# An antibody Fv against a Bacillota excisionase-family protein

The starting design is an antibody Fv whose light chain rests mainly on a helical face of the target, while its heavy chain reaches the adjoining loop. The target is an excisionase family DNA binding domain-containing protein from Bacillota, possibly just one domain of it. All structures and binding effects here are predictions, not measurements, and may be mistaken.

Target sequence: MSVPYINYKQLEEFYTIKGTCELFEMSKSELKAACEKYNVQPRQNEIGVYGFVKYDICRLHNLLYYEGRNHDSDVREEDPWA

Starting Fv: VH: EVQLVESGGGLVQPGGSLRLSCAASEITISNYPMRWVRQAPGKGLEWVSDILASGTINYADSVKGRFSISRDNSKNTMYLQMSDLRAEDTAVYYCARLTVEAGNRSDVWGQGTTVTVSS VL: DIQMTQSPASLSASVGDRVTISCQASQDIIDFLNWYQHKPGRAPKLLIFDASKLQTGVPSRFSGSGSGTHFTLTISSLQPEDIATYYCLQYPTPTLTFGGGTKVEIK

In silico complex, binder last:
Amino acid sequence: MSVPYINYKQLEEFYTIKGTCELFEMSKSELKAACEKYNVQPRQNEIGVYGFVKYDICRLHNLLYYEGRNHDSDVREEDPWA
Amino acid sequence: EVQLVESGGGLVQPGGSLRLSCAASEITISNYPMRWVRQAPGKGLEWVSDILASGTINYADSVKGRFSISRDNSKNTMYLQMSDLRAEDTAVYYCARLTVEAGNRSDVWGQGTTVTVSS
Amino acid sequence: DIQMTQSPASLSASVGDRVTISCQASQDIIDFLNWYQHKPGRAPKLLIFDASKLQTGVPSRFSGSGSGTHFTLTISSLQPEDIATYYCLQYPTPTLTFGGGTKVEIK
């Protein structure tokens, strides 16, 4: 899954979970998985709505945009348990 | 250990073409974002191009339309096809791998290959 | 594109001196800035990532600080092997910009 280009200087200071899904062009389940993988937790704003501040958006977007693939088959090492 | 080895540098006339190679050992190159960085004589480092694991490609404005980054997974090699070469493209070209973790870290670099564009 | 301004362009210091190098971004890049060391004839080497985090294997005399638009790299006690040119690199997507470099020499 790749995320679109985002111009960070045009970001708002806070995005709801739904707003973040729209911004990253991903489903809520995909966003939740990305958050768990990179340990980025939703926060509440001053009225109690869950979402992400600009710093969290930029950090998570950078991680997703430059994400690698986890293919342990790089090396055909012997694995006694495989 | 993971190693990157650039090759394909040389002397070329303005308007000419040259293809640089970056061969990787002990990793599958397509699993990592990869990067080209160059340094012209007497100048600083300049980012040239990235190819991400997703297949997304980015170029610096100075090379866009003239350079093409690619990789051949069967040879575990990244390429930089350079066309319409100009004197300002004279540089040492380094390839680098980015870590798959946070920080956009270029953690493995080659030793560089030299391109000279001269009439 | 983001412009990165490094200062000074060069400096000379004695072994044991505290050395500080600055990098200014033309717009807010949060903490998405890395520092590289480059010696002639060698590959660049990552020192600091995300403004302040020390890369594995880099001596603890190197440290980074800053956020937003102003960043510093500090060498707490300059050693002979630290003769190099130092570059900052910003990495907000999709284009990347190095600073112009700071050449560090021993007096």
């Amino acid at each position: 899954m790749s995320v679109p280009y985002i111009n960070y200087k045009q970001l708002e200071e806070f995005y709801t979970i739904k707003g973040t899904c729209e911004l990253f062009e991903m489903s809520k389940s995909e966003l939740k998985a990305a958050c768990e993988k990179y340990n980025v937790q939703p926060r509440q704003n001053e009225i109690g709505v869950y979402g992400f501040v600009k710093y969290d958006i930029c950090r998570l977007h950078n991680l997703l945009y430059y994400e690698g693939r986890n293919h342990d088959s790089d090396v055909r090492e012997e694995d006694p348990w495989a | 250990e993971v190693q990157l080895v650039e090759s394909g540098g040389g002397l070329v006339q303005p308007g000419g073409s040259l293809r640089l190679s970056c061969a990787a050992s002990e990793i599958t190159i397509s699993n990592y974002p990869m990067r080209w960085v160059r340094q012209a004589p007497g100048k600083g480092l300049e980012w040239v191009s990235d190819i991400l694991a997703s297949g997304t490609i980015n170029y610096a404005d100075s090379v866009k339309g003239r350079f093409s980054i690619s990789r051949d997974n069967s040879k575990n090699t990244m390429y930089l096809q350079m066309s319409d070469l100009r004197a300002e493209d004279t540089a040492v070209y380094y390839c680098a791998r980015l870590t798959v973790e946070a920080g956009n870290r270029s953690d493995v670099w080659g030793q560089g290959t030299t391109v000279t564009v001269s009439s | 594109d983001i412009q990165m301004t490094q200062s000074p362009a060069s400096l000379s210091a004695s072994v044991g001196d505290r050395v500080t190098i600055s990098c200014q971004a033309s717009q807010d890049i949060i903490d998405f800035l890395n520092w590289y060391q480059h010696k002639p004839g060698r590959a660049p080497k990552l020192l600091i990532f995300d403004a302040s985090k020390l890369q594995t294997g880099v001596p603890s005399r190197f440290s980074g600080s800053g956020s937003g638009t102003h960043f510093t790299l500090t060498i707490s006690s300059l050693q002979p092997e630290d003769i190099a040119t130092y570059y900052c690199l910003q990495y907000p997507t999709p284009t990347l910009t190095f600073g112009g470099g700071t050449k560090v020499e021993i007096k």

H: and L: mark heavy- and light-chain residues, numbered sequentially along each chain, and target residues have no prefix. CDR-L1 covers Y55, C58 and R59, and CDR-L3 reaches Y5, Y8 and N62. H:L52 lies against Y65 and Y66, while H:N31 makes a main-chain hydrogen bond with R69. Each candidate is compared with the parent sequence, the best design up to that point.

## H:I27→L

H:I27, in CDR-H1, has no persistent target contact. The substitution likely leaves the complex no different from the parent's. Leucine finds no steady partner either, and H:N31 loses its contact with H71 at no apparent cost.

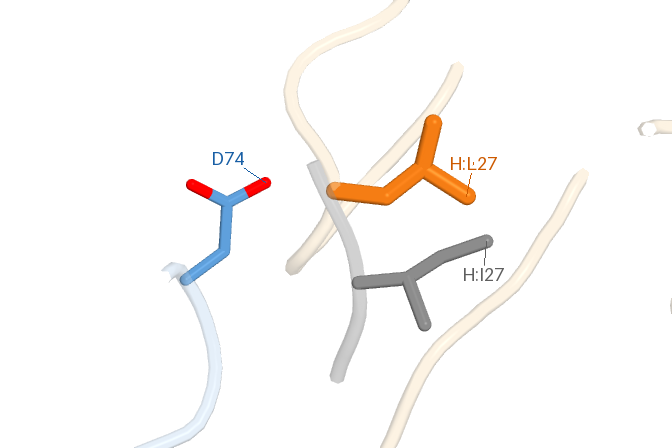
H:I27→L near D74, with the old side chain gray, the new one orange and target residues blue. Throughout, dashed lines are the polar contacts of just the one model drawn; the description keeps to bonds found in a majority of the models.

## H:L52→M, H:N58→M and L:P94→L

H:L52 rests against Y65 and Y66, H:N58 grazes Y65, and L:P94 meets Y5. Predicted affinity falls far below the parent's. The candidate cannot be placed reliably on the target, so no single substitution can be blamed.

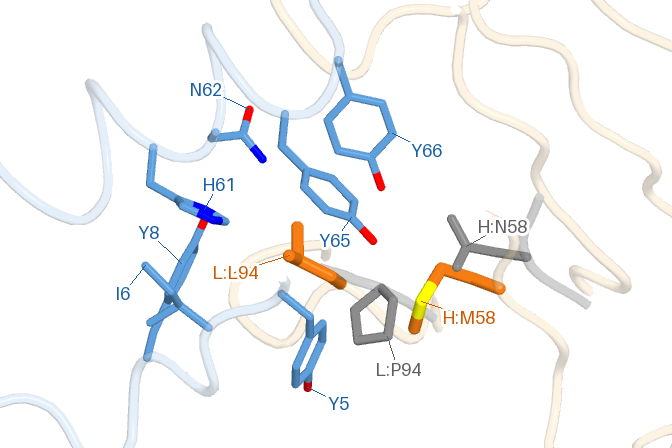
L:P94→L and H:N58→M with Y5, H61, Y65 and Y66.

## H:E26→R, H:L52→Y and H:V100→P

H:E26 has no steady partner, H:L52 contacts Y65 and Y66, and H:V100 in CDR-H3 sits over G68. These substitutions likely make a much looser binder. The binding mode becomes uncertain; tyrosine might crowd the target's rings, or proline might reshape CDR-H3.

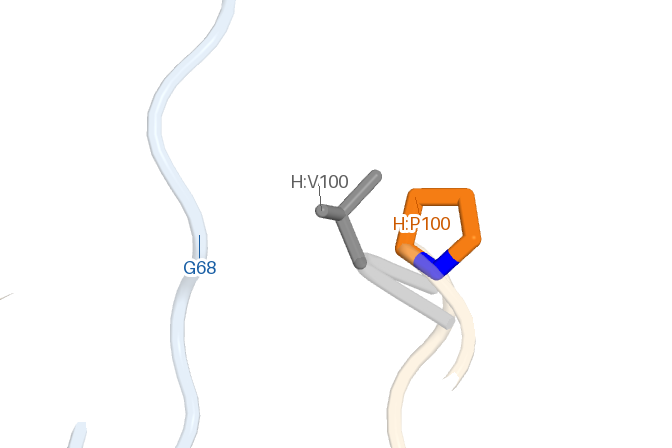
H:V100→P beside G68, laid onto the parent's pose.

## H:A53→H and L:D31→E

H:A53 touches G68 and hydrogen-bonds to R69 through its backbone, while L:D31 hydrogen-bonds to Y55. The resulting complex is likely looser than the parent's. Histidine lies against G68 and R69 without the backbone bond, and the longer glutamate only brushes Y55. Either lost bond could matter.

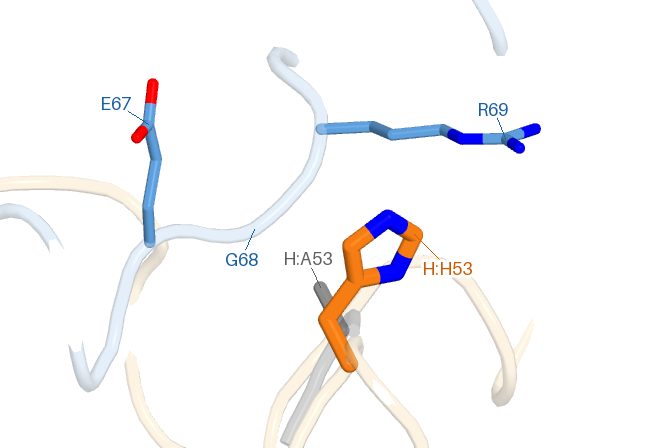
H:A53→H beside E67, G68 and R69.

## H:S30→L and H:Y32→L

In CDR-H1, H:S30 grazes R69 and H:Y32 has no stable contact. Modelled affinity drops far below the parent's. No dependable pose emerges, and the old contacts do not explain the loss. Both residues flank H:N31, so its loop may be disturbed.

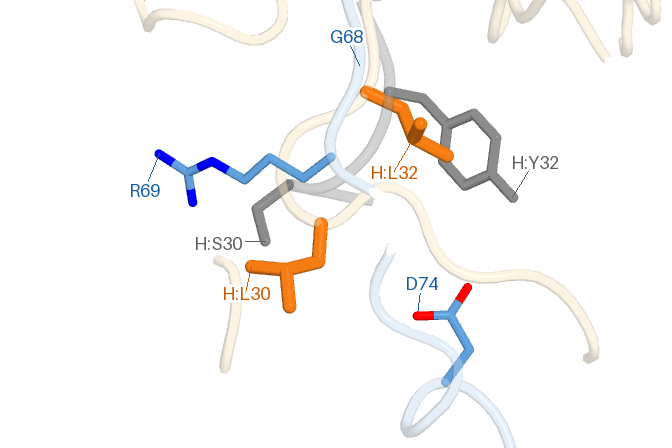
H:S30→L and H:Y32→L near G68, R69 and D74, laid onto the parent's pose.

## H:L52→I

H:L52 is the CDR-H2 contact with Y65 and Y66. Isoleucine likely makes the Fv a looser binder. It still reaches both tyrosines, so the contacts offer little explanation, but branching closer to the backbone may fit the rings less well.

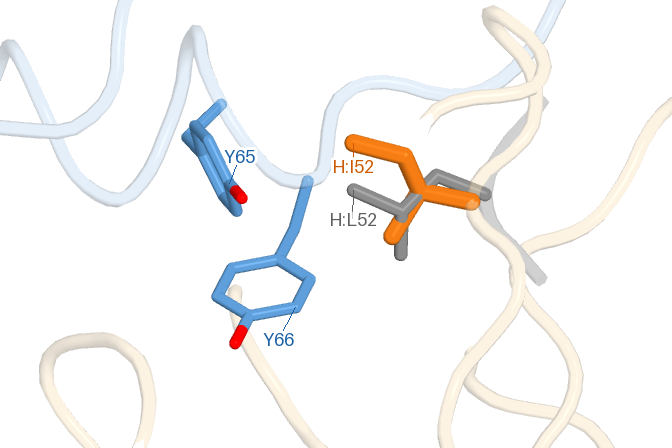
H:L52→I against Y65 and Y66.

## H:A53→V and L:I30→W

H:A53 sits at G68 and R69, and L:I30 lies on Y55 and C58. The complex is likely tighter, and this candidate becomes the parent. Valine contacts G68 and R69 without the backbone bond, while tryptophan extends the light-chain footprint to K54. The broad indole plausibly covers more of the helix, although the substitutions cannot be credited separately.

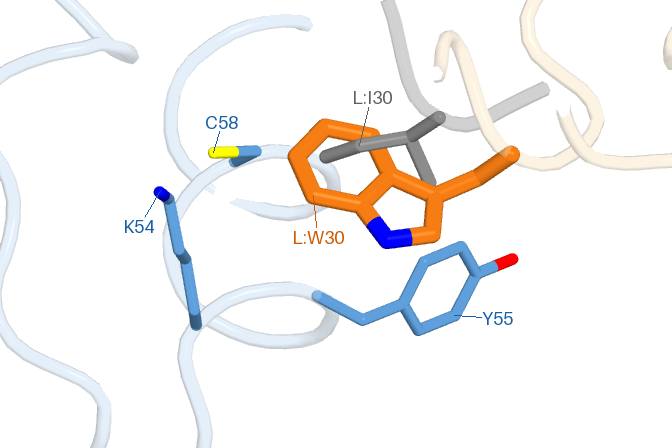
L:I30→W against K54, Y55 and C58.

## L:P92→S

In this parent, L:P92 of CDR-L3 touches Y66. Predicted affinity rises above the parent's, and serine is carried forward. It merely skims Y8, but H:N58 now hydrogen-bonds to Y65, L:Q27 reaches K9 and L:W30 reaches Y8. Removing proline's backbone constraint may let the surrounding loops settle better.

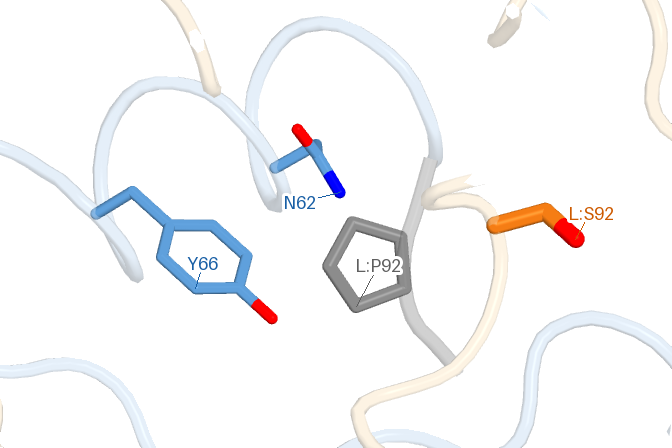
L:P92→S with N62 and Y66.

## H:T28→R, L:D31→Y and L:F32→Y

H:T28 grazes D74. L:D31 bonds to Y55 and now forms a salt bridge with R59, while L:F32 sits among Y8, C58, R59 and N62. The substitutions likely give a far looser binder, with no well-defined placement. Tyrosine cannot replace the aspartate's charge, and an added hydroxyl at L:32 may be hard to accommodate.

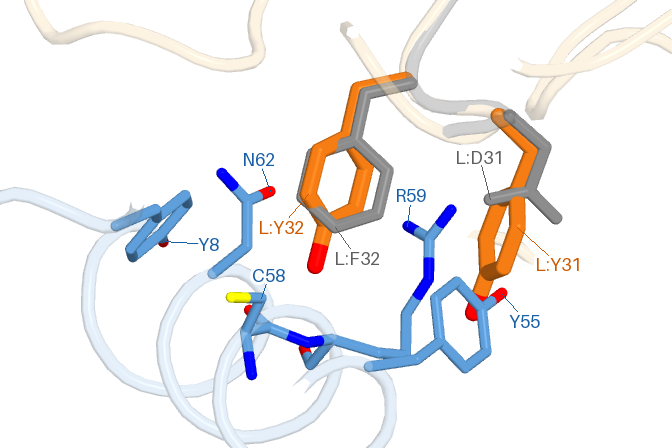
L:F32→Y and L:D31→Y near Y55, C58, R59 and N62, laid onto the parent's pose.

## L:F32→M

Here the phenylalanine contacting Y8, C58, R59 and N62 changes alone. The complex is likely much looser than the parent's. Methionine keeps C58 and R59 but loses Y8 and N62, and H:Y32 loses its hold on H71. Hydrophobicity alone seems insufficient: the site appears to need the phenyl ring's shape.

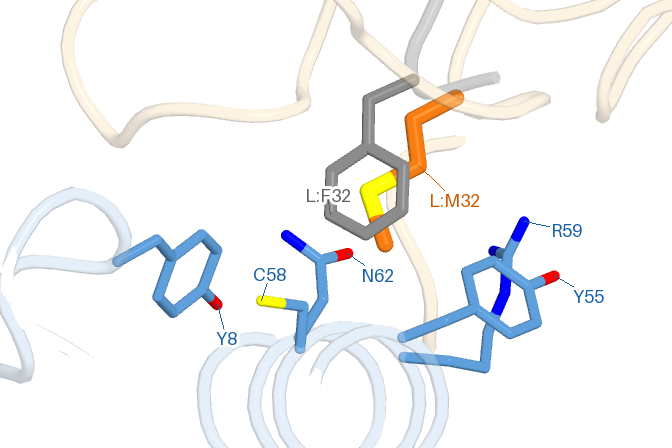
L:F32→M among Y8, Y55, C58, R59 and N62.

## L:Y91→F

L:Y91 hydrogen-bonds to R59 and engages N62 through both packing and a backbone bond. Predicted affinity stays level with the parent's, and tyrosine is retained. Phenylalanine preserves the N62 interactions but loses the R59 bond, suggesting that the hydroxyl contributes little.

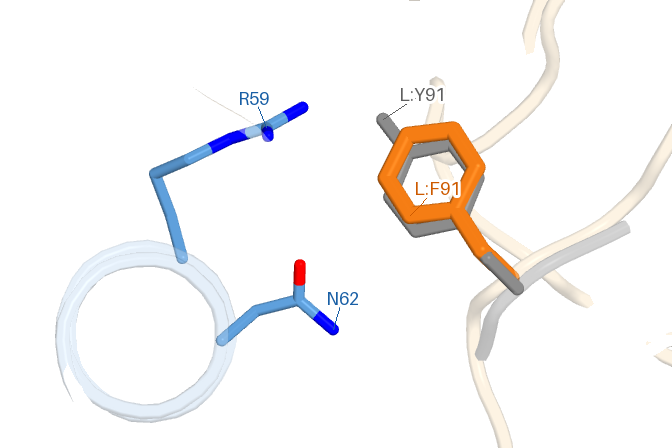
L:Y91→F beside R59 and N62.

## H:N31→K, H:V53→A and L:S92→A

H:N31 holds R69 and now hydrogen-bonds to D74, H:V53 contacts G68 and R69, and L:S92 skims Y8. The binder is likely neither tighter nor looser, so the parent stands. Lysine keeps the main-chain bond to R69 but loses D74. H:A53 touches only G68, and L:A92 remains marginal at Y8.

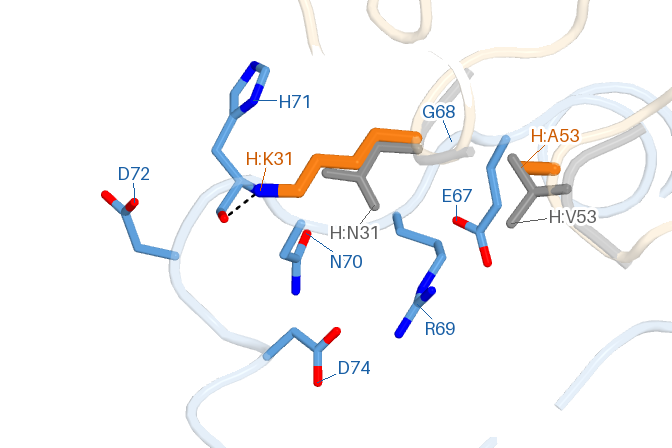
H:N31→K and H:V53→A along the target stretch from E67 to D74.

## H:N31→K

This candidate changes only the asparagine that links R69 and D74. The complex is likely looser than the parent's. Despite its complementary charge, lysine makes no bond to D74, and the H:Y32–H71 and H:N58–Y65 bonds also disappear. The short amide seems better placed, and one or both alanines in the previous candidate presumably offset its loss.

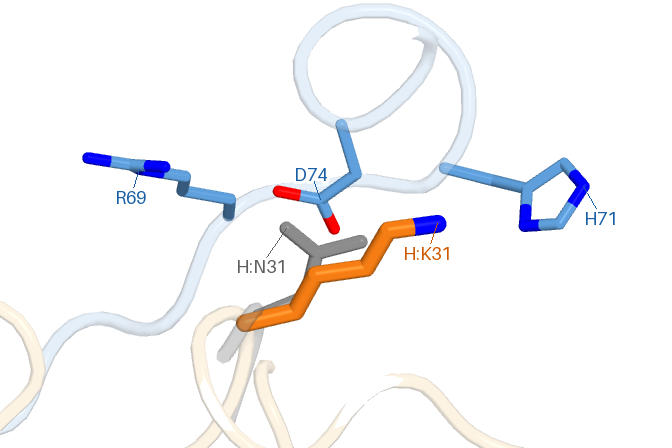
H:N31→K with R69, H71 and D74.

## H:T28→L, L:S92→L and L:P94→Y

H:T28 and L:S92 only brush D74 and Y8, respectively, and L:P94 touches Y5. Predicted affinity stands above the parent's, and all three substitutions are carried forward. H:L28 rests against D74 and R76, and L:L92 against Y8. L:Y94 spans Y5, I6, H61 and Y65 and hydrogen-bonds to the I6 backbone. The larger side chains probably fill unused space, though their individual shares are unknown.

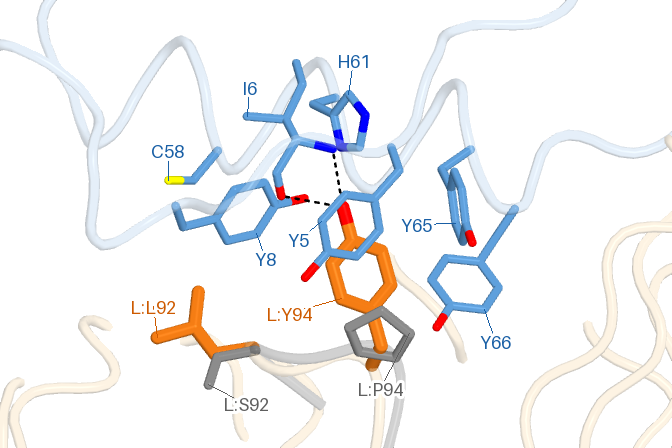
L:P94→Y and L:S92→L among Y5, I6, Y8, H61 and Y65.

## H:I27→Y

H:I27 now contacts D74. Tyrosine likely makes the binder neither tighter nor looser, and the parent is kept. The ring only skirts D74 and R76, consistent with a tolerant position at the interface edge.

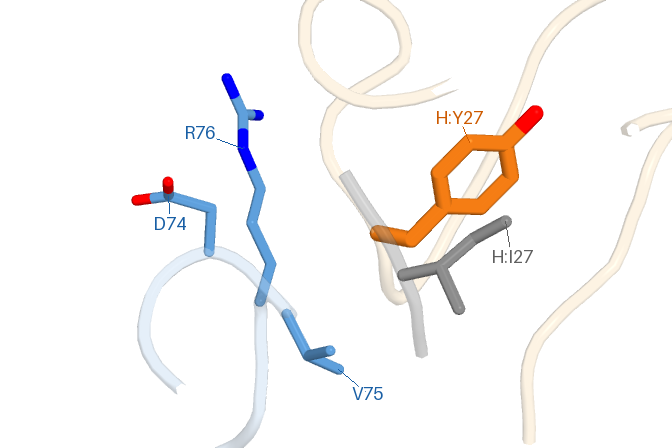
H:I27→Y near D74, V75 and R76.

## H:N104→D, L:F32→W and L:Y94→D

H:N104 touches Y66, L:F32 contacts Y55, C58, R59 and N62, and L:Y94 bridges Y5, I6, H61 and Y65. The complex is likely far looser, and its arrangement is unresolved. Tryptophan may be too large, and both aspartates bring charge to largely aromatic surroundings, but these effects cannot be separated.

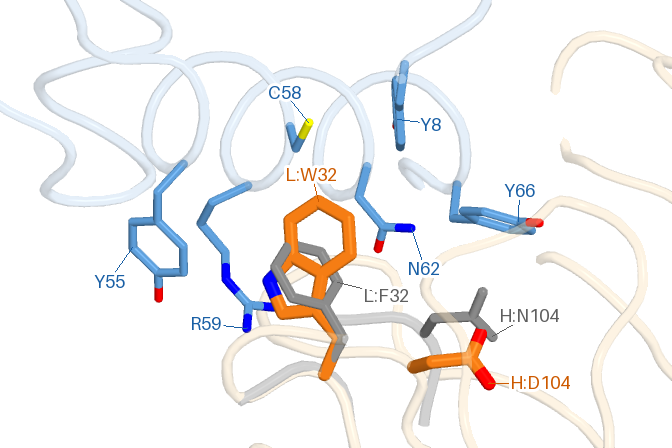
L:F32→W and H:N104→D near C58, R59, N62 and Y66, laid onto the parent's pose.

## H:V100→F

H:V100 lies over G68. Expected affinity is level with the parent's, so valine stays. Phenylalanine contacts N70 instead, and H:A102 picks up Y38, apparently an even trade.

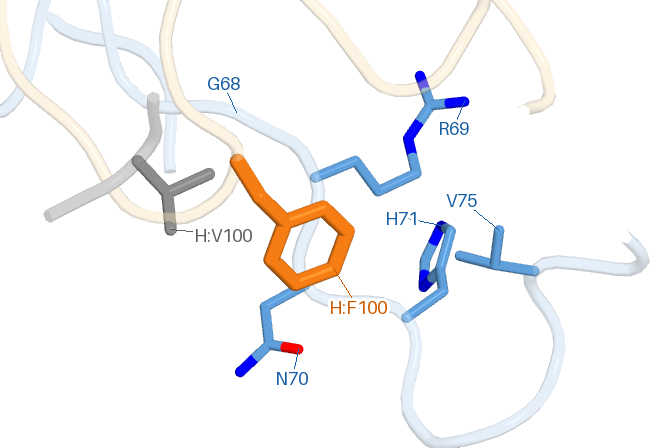
H:V100→F near G68, R69, N70 and H71.

## H:E26→Q and L:F32→I

H:E26 grazes D74, while L:F32 sits against Y55, C58, R59 and N62. The pair likely makes a much looser binder. Glutamine remains peripheral, but isoleucine keeps only a faint contact with N62, and H:N104 loses Y66. Given the methionine result, the missing ring is the likelier cause.

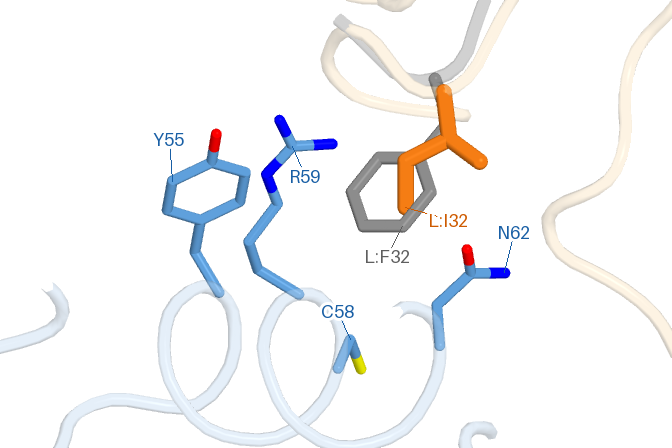
L:F32→I with Y55, C58, R59 and N62.

## The resulting design

The best design carries H:T28→L, H:A53→V, L:I30→W, L:P92→L (by way of serine) and L:P94→Y. It is predicted to bind far more tightly than the starting Fv, and its interface is modelled with confidence.

Final Fv: VH: EVQLVESGGGLVQPGGSLRLSCAASEILISNYPMRWVRQAPGKGLEWVSDILVSGTINYADSVKGRFSISRDNSKNTMYLQMSDLRAEDTAVYYCARLTVEAGNRSDVWGQGTTVTVSS VL: DIQMTQSPASLSASVGDRVTISCQASQDIWDFLNWYQHKPGRAPKLLIFDASKLQTGVPSRFSGSGSGTHFTLTISSLQPEDIATYYCLQYLTYTLTFGGGTKVEIK

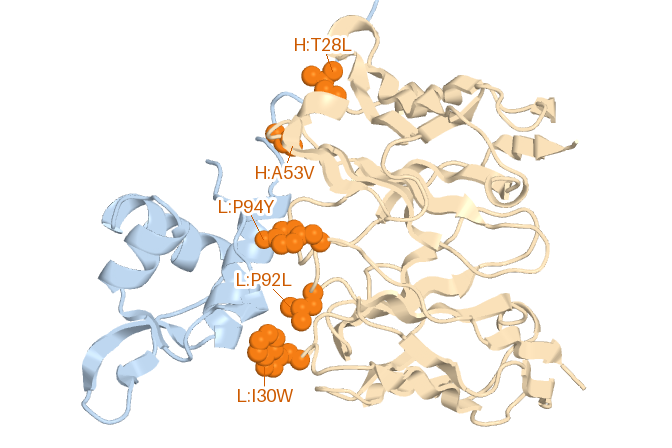
The final complex, with the target pale blue, the binder pale orange and side chains that differ from the start as orange spheres.

## What the target wants

On the helical face, the predictions favor phenylalanine at L:32, against Y55, C58, R59 and N62. Every candidate replacing it fares much worse, although only methionine is tested alone. They also favor keeping L:D31 beside Y55 and R59, and a ring at L:91, with or without its hydroxyl. Toward Y65 and Y66, H:52 prefers leucine even to isoleucine. At the R69–D74 loop, H:31 prefers asparagine to lysine.

Around this core, the predicted gains come with more nonpolar or aromatic bulk: L:W30 at K54 and Y55, L:L92 at Y8, L:Y94 between Y5 and Y65, H:V53 at G68, and H:L28 at D74 and R76. These arrive in groups, so none is established alone. H:27 and H:100 tolerate larger rings without benefit.

The predictions argue against proline at L:92, against altering L:F32 or H:L52, and against replacing both neighbors of H:N31 with leucine. More tentatively, they discourage lengthening L:D31 or removing its charge, and putting acidic residues against the target's tyrosines at L:94 and H:104.